Substitutions at the interface of a minibinder for a DUF6894 protein

The target is a DUF6894 domain-containing protein from Hyphomicrobiales: MTHYFIDTFDGMLDVRDGIGAEFASYDRACAEARRAVRDMIRDYTDDGGSRPISVSVRNRDGKTVYALRLDLSESFDRDD

The starting design is a 75-residue minibinder: SKEAERAVIERIRRPMREYEGGKEPPSAVYLRQIAFKYPEKVKEKYPDMGEKEISELSPEELMKLILEVLEESMQ

Structure prediction before any mutation:
């Protein structure tokens, strides 16, 4: 088991993970971070937002060892 | 912002019902992010519940917390 911290940004709030968790592997920590992004995407598709979202995984030395950023943009030409 | 809070309530009620029906809950990381958007509402209900305590909650407990603090503010 290895300890990792998963930080998140949902377009409004940065949350720095000060507690962390034990993961069976680096790949498992990254999978959990990707799951969180998947759940955040559901919010953005429901709201139609264009705000960036991101997650990162930090090791116990404070180094970012995985990061995922999603930028969504829309353009409209209203048919009035 | 009452509209935004109502939207969040709806986003948690669906996975809560699915979880009660045996489905896997949303990520604790995602749910924690949502809870941290409402620190004043959490503290009003549970004065001793800070970042550490929230981080120790299960996904089920997080969903219940979010619904509880938002639904009470919508009275």
């Amino acid at each position: 088991m290895t300890h990792y911290f998963i930080d998140t940004f949902d377009g409004m709030l940065d949350v720095r993970d000060g507690i962390g968790a034990e993961f069976a592997s680096y790949d498992r920590a990254c999978a959990e971070a990707r799951r969180a992004v998947r759940d955040m995407i559901r919010d953005y598709t429901d709201d139609g937002g264009s705000r960036p979202i991101s997650v990162s995984v930090r090791n116990r030395d404070g180094k970012t060892v995985y990061a995922l950023r999603l930028d969504l943009s829309e353009s409209f030409d209203r048919d009035d | 912002s009452k509209e935004a809070e109502r939207a969040v309530i709806e986003r948690i009620r669906r996975p809560m019902r699915e979880y009660e029906g045996g489905k896997e809950p949303p990520s604790a990381v995602y749910l924690r992010q949502i809870a941290f958007k409402y620190p004043e509402k959490v503290k009003e209900k549970y004065p001793d519940m800070g970042e550490k305590e929230i981080s120790e909650l299960s996904p089920e407990e997080l969903m219940k917390l979010i619904l509880e603090v938002l639904e009470e503010s919508m009275q």

The target site has two parts. Strands and loops present nonpolar Ile6, Met12, Leu13, Val15 and Ile19 among polar Thr8, Asp10 and Asp17. A helical surface presents Arg35, Ala36, Asp39, Met40 and Asp43. The starting binder meets the site chiefly with helix 2 and the preceding loop, assisted by helices 1 and 4.

All structures and outcomes here come from comparing computer predictions, and none is measured. Each step makes substitutions in the running best binder, initially the starting design.

1. Ser27Tyr replaces a loop serine that lies against target Arg35 and Ala36 and hydrogen-bonds through its backbone to Asp39. Glu51Trp, in helix 4, replaces a residue that grazes target Arg16 and Gly18. The predicted verdict is greatly reduced binding. No reliable complex emerges. Tyrosine may crowd the target helix, but either substitution could be responsible.

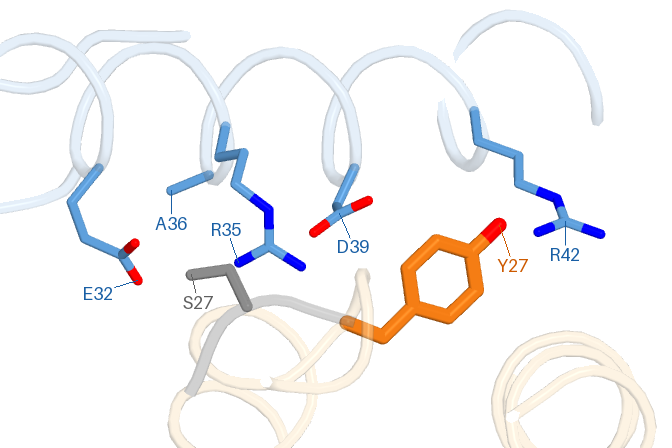
Ser27Tyr overlaid on the earlier pose near target Arg35, Ala36 and Asp39, with the old side chain gray, the new one orange and target residues blue. Here and below, any dashes link polar atoms that lie close in one sampled model; the text goes by what most predictions agree on, which may be fewer bonds.

2. Gln33Asn shortens a helix 2 side chain that touches target Val15 and hydrogen-bonds to Thr8, Asp10 and the Leu13 backbone. The computed consequence is strengthened binding, and the substitution is kept. Asparagine retains target Thr8 and Val15 and bonds to the Ile6 backbone. The binder shifts, bringing helix 1 onto target Met12 and Leu13 while its Tyr30 leaves target Asp43. The shorter amide probably allows a closer fit along the strands.

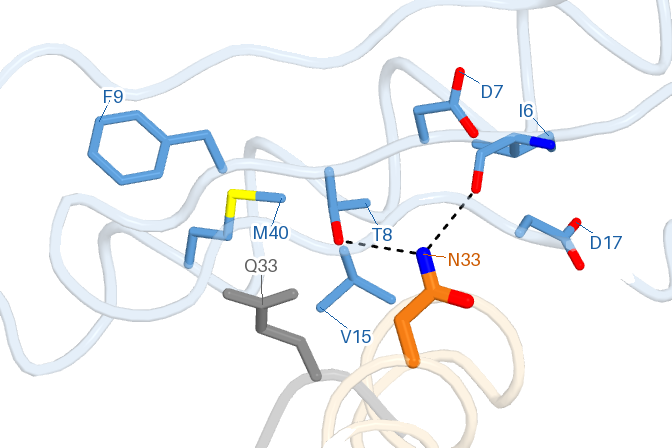
Gln33Asn beside target Ile6, Thr8 and Val15.

3. Ser27Glu and Val29Ser replace a serine that touches target Arg35 and bonds to Asp39, and a helix 2 valine resting on target Ile6. Predicted binding deteriorates sharply versus the running best. The binder cannot be placed with confidence. Repulsion from target Asp39 and lost nonpolar packing are both plausible causes.

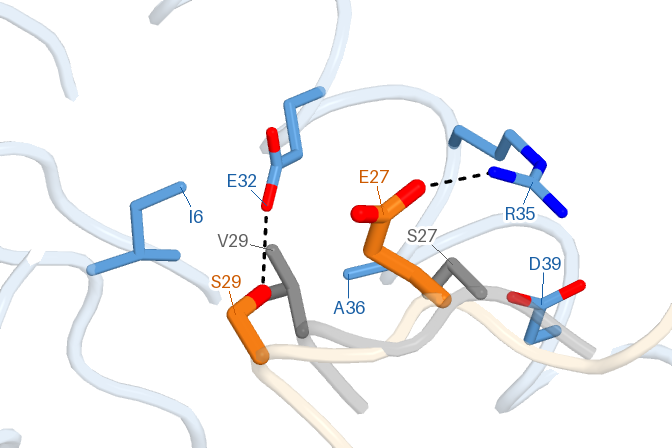
Ser27Glu and Val29Ser with target Ile6, Arg35 and Asp39.

4. Arg11Glu reverses a helix 1 charge that pairs with target Asp10 beside Met12, while Asn33Gln lengthens the amide bonded to target Ile6 and Thr8. Much weaker binding is computed. No dependable pose results. Glutamate may be repelled by the acidic surface, and glutamine undoes the substitution of step 2.

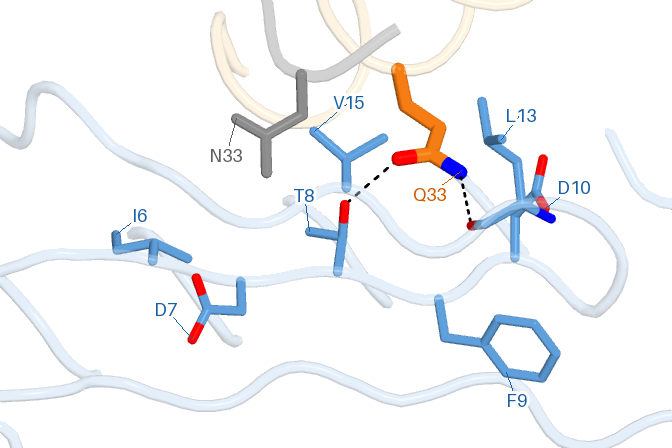
Asn33Gln near target Ile6, Thr8 and Asp10.

5. Arg11Met removes the same charge from beside target Asp10, and Pro26Asn replaces a loop proline lying against target Asp39. The modelled verdict is severely reduced binding. Again the placement is uncertain. A lost salt bridge, a more flexible loop or both may be responsible.

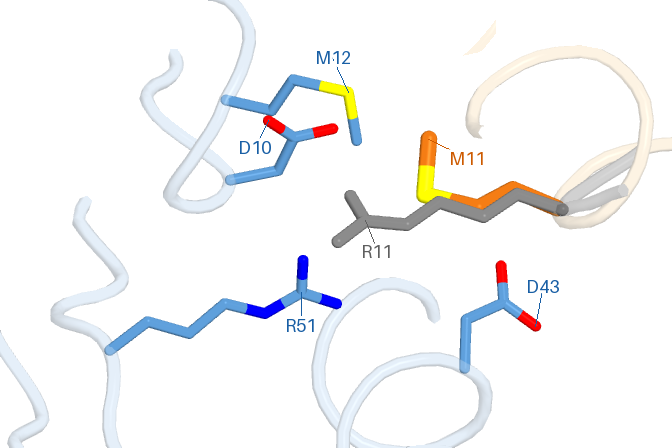
Arg11Met with target Asp10, Met12 and Asp43.

6. Arg11Lys and Glu51Asp preserve the charges of residues that contact target Asp10 and Met12, and target Ile19, respectively. The predicted consequence is strengthened binding, and both are carried forward. Binder Lys11 keeps the salt bridge and packing and also reaches target Asp43, while binder Asp51 stays on target Ile19. Lysine may fit better between the acids, although its contribution is not isolated.

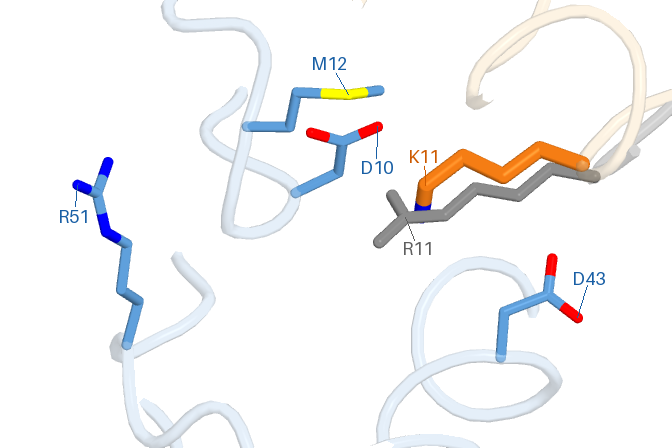
Arg11Lys with target Asp10, Met12 and Asp43.

7. Asn33Gln alters the amide bonded to target Ile6 and Thr8, and Phe36Asp replaces a helix 2 ring covering target Val15 and Ile19. Modelled binding falls far below that of the running best. Glutamine resumes its original bonds, helix 1 loses contacts with target Asp10 and Met12, and aspartate reaches only target Val15. Both the longer amide and a charge on a nonpolar patch probably contribute.

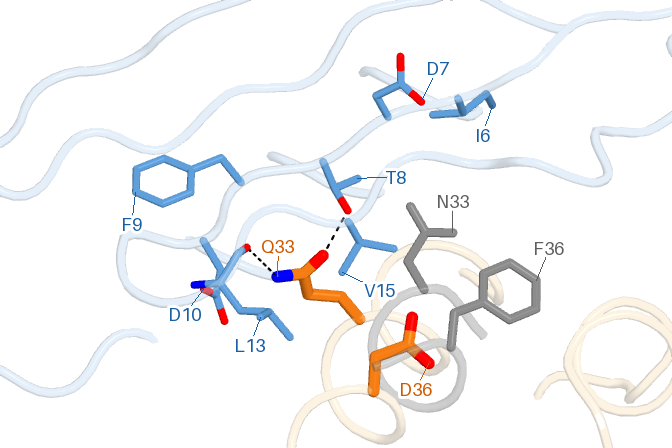
Asn33Gln and Phe36Asp near target Thr8, Asp10, Leu13 and Val15.

8. Val8Ile enlarges a helix 1 residue touching target Leu13. Tyr30Phe removes the hydroxyl from a helix 2 ring lying on target Ala36, Asp39 and Met40. The calculation gives much weaker binding. Isoleucine finds no stable contact, the ring trades target Ala36 for Asp43, and binder Lys11 loses target Asp10 and Met12. Either small change may unseat helix 1.

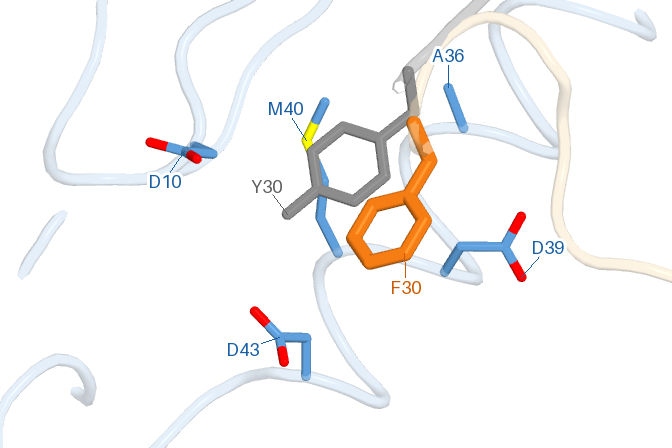
Tyr30Phe among target Ala36, Asp39, Met40 and Asp43.

9. Ala4Glu adds a charge where helix 1 brushes target Met12, and Asn33Gln again changes the partner of target Ile6 and Thr8. The predicted verdict is greatly reduced binding. Glutamate makes no lasting contact, and the binder shifts, regaining starting contacts on the target helix while losing helix 1 contacts with target Asp10 and Met12. This largely reverses step 2, which suggests glutamine as a cause.

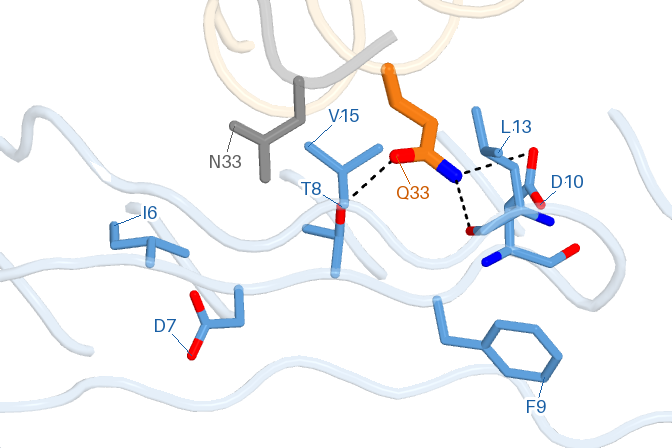
Asn33Gln beside target Thr8, Asp10 and Leu13.

10. Ser27Met replaces the serine bonded to target Asp39. Lys37Tyr replaces a helix 2 lysine that crosses target Leu13 and Val15 and bonds to the Asp14 backbone. The computed consequence is greatly weakened binding. No trustworthy pose is found, as with both earlier enlargements of binder Ser27. Space there may be limited, though each case includes a second substitution.

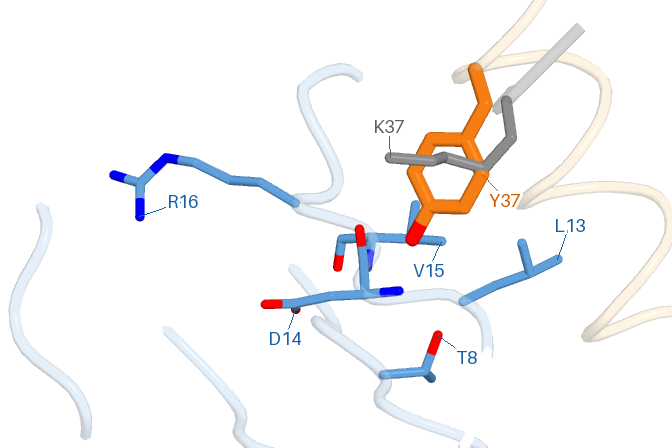
Lys37Tyr overlaid on the earlier pose near target Leu13, Asp14 and Val15.

11. Lys52Ala and Ser55Lys alter helix 4, where the lysine skims target Ile19 and the serine rests against it. Predicted binding deteriorates steeply versus the running best. Alanine has no steady partner, and the new lysine meets target Ala21 instead. Across the interface, binder Lys11 and Arg14 lose target Asp43, suggesting that changes at one edge disturb the other.

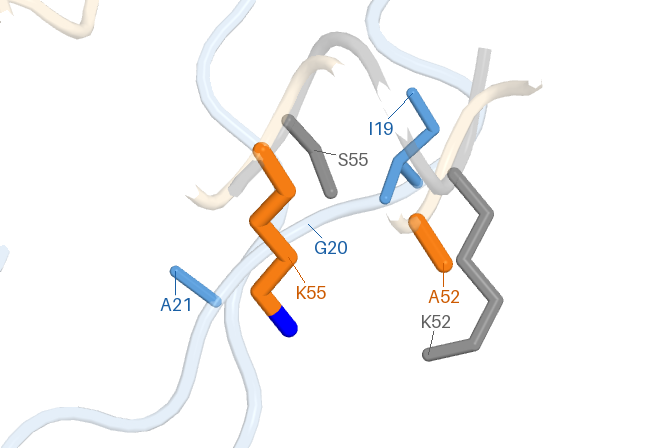
Ser55Lys and Lys52Ala with target Ile19, Gly20 and Ala21.

12. Ala4Ile and Lys52Glu change peripheral residues that lightly touch target Met12 and Ile19, respectively. Tighter binding is computed, and both are kept. Isoleucine only grazes target Met12 and Leu13, and glutamate remains at the fringe of target Ile19. These contacts do not explain the gain.

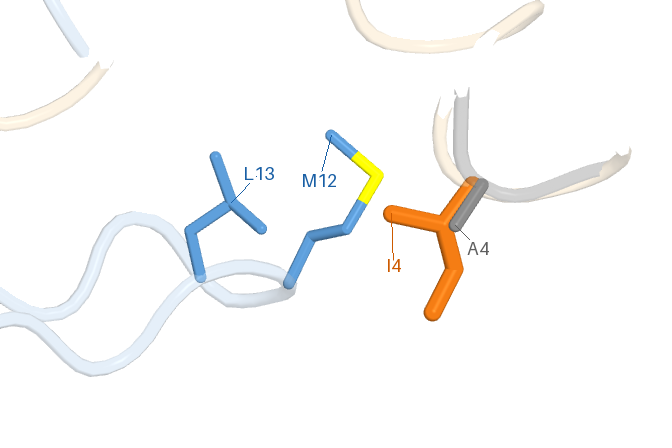
Ala4Ile near target Met12 and Leu13.

13. Glu24Lys reverses a loop charge paired with target Arg35, and Tyr30Trp enlarges the ring contacting target Asp10, Ala36, Asp39 and Met40. The modelled verdict is essentially unchanged binding, and neither is kept. The salt bridge disappears, tryptophan hydrogen-bonds to target Asp10, and binder Ser27 moves a hydrogen bond from target Asp39 to Glu32. The bridge may be dispensable, or the new contacts may compensate.

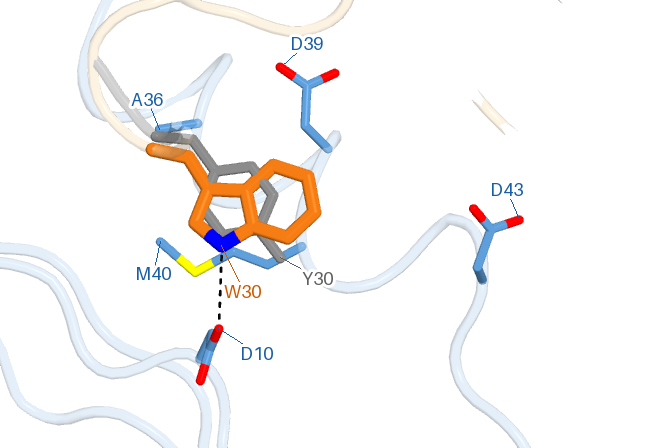
Tyr30Trp among target Asp10, Asp39 and Met40.

14. Phe36Gly removes the ring covering target Val15 and Ile19. The predicted consequence is much weakened binding. Glycine makes no stable contact, binder Arg32 loses its bond to the target Gly20 backbone, and binder Ser55 leaves target Ile19. The ring probably both covers the patch and supports its neighbors, and glycine may also destabilize helix 2.

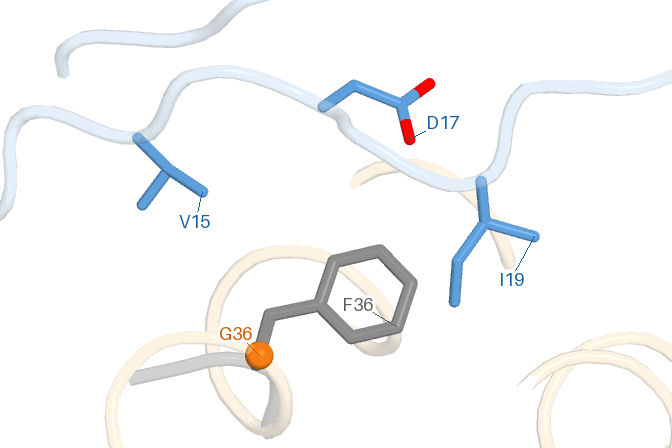
Phe36Gly with target Val15, Asp17 and Ile19.

15. Lys11Tyr replaces the lysine lying between target Met12 and Asp43. Computed binding drops far below that of the running best. Tyrosine engages target Asp39 and Arg42 in a shifted pose, and helix 1 loses its packing on target Met12 and Leu13 and its salt bridge to Asp43. The ring appears to draw this helix away from the nonpolar surface.

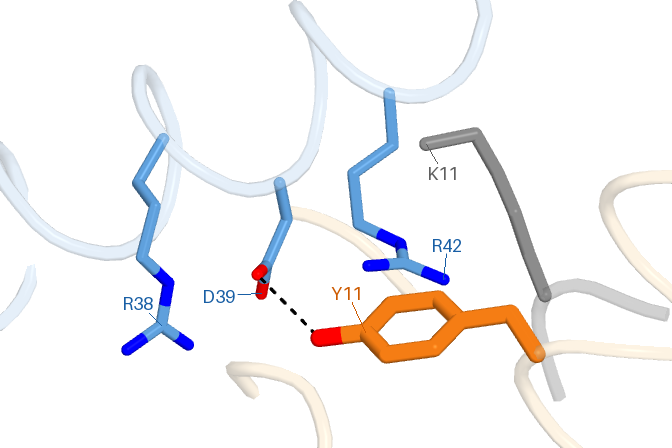
Lys11Tyr near target Arg38, Asp39 and Arg42, with the old binder overlaid on the new pose.

16. Ile4Thr replaces a residue grazing target Met12 and Leu13, and Arg14Lys replaces a helix 1 arginine paired with target Asp43. The calculation gives practically unaltered binding, and the running best stands. The salt bridge is lost, while binder Thr4 and Val8 settle against target Met12, possibly offsetting the loss.

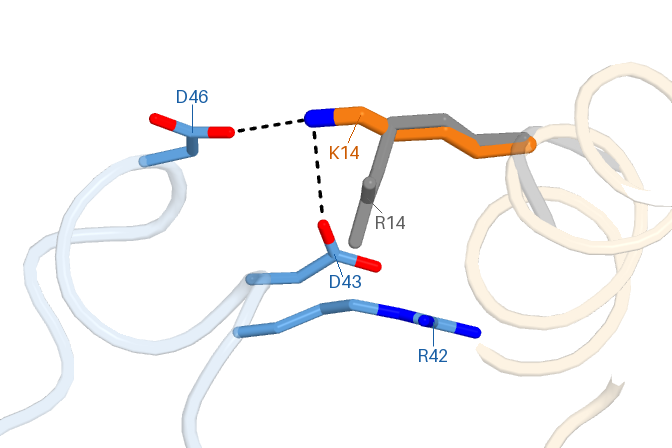
Arg14Lys near target Arg42, Asp43 and Asp46.

The best design carries Ala4Ile, Arg11Lys, Gln33Asn, Glu51Asp and Lys52Glu. It has a confidently modelled interface and is predicted to bind far better than the start: SKEIERAVIEKIRRPMREYEGGKEPPSAVYLRNIAFKYPEKVKEKYPDMGDEEISELSPEELMKLILEVLEESMQ

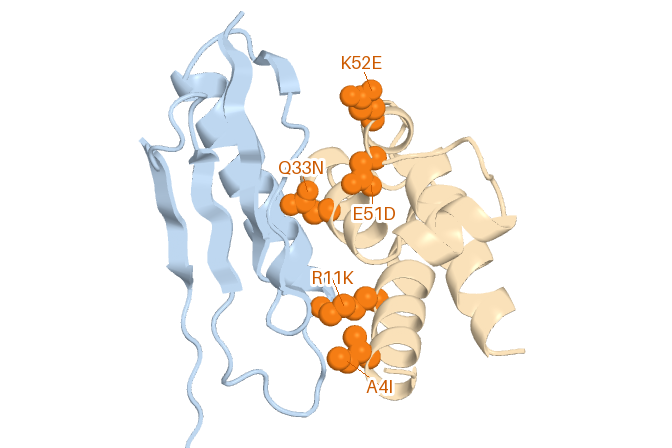
The final complex, with the target pale blue, the binder pale orange and side chains that differ from the start as orange spheres.

For this target, the predictions favor a binder whose helix 2 fits closely along the strands. The clearest preferences are a short amide, Asn33, bonding to target Ile6 and Thr8, and a large nonpolar side chain, Phe36, covering target Val15 and Ile19. Binder position 11 favors a flexible, positive side chain near target Met12 and Asp43, with binder Ala7 and Val8 resting on target Met12 and Leu13.

Paired substitutions give less certain support for keeping the binder's Pro26, small Ser27 and Ser55, nonpolar Val29 and long Lys37, and for a ring able to donate a hydrogen bond at position 30. Binder positions 4, 14 and 24 appear more tolerant. The predictions argue against glutamine at 33, glycine or aspartate at 36, tyrosine or other loss of positive charge at 11, added bulk at 27, and changes that pull helix 1 away from target Met12 and Leu13.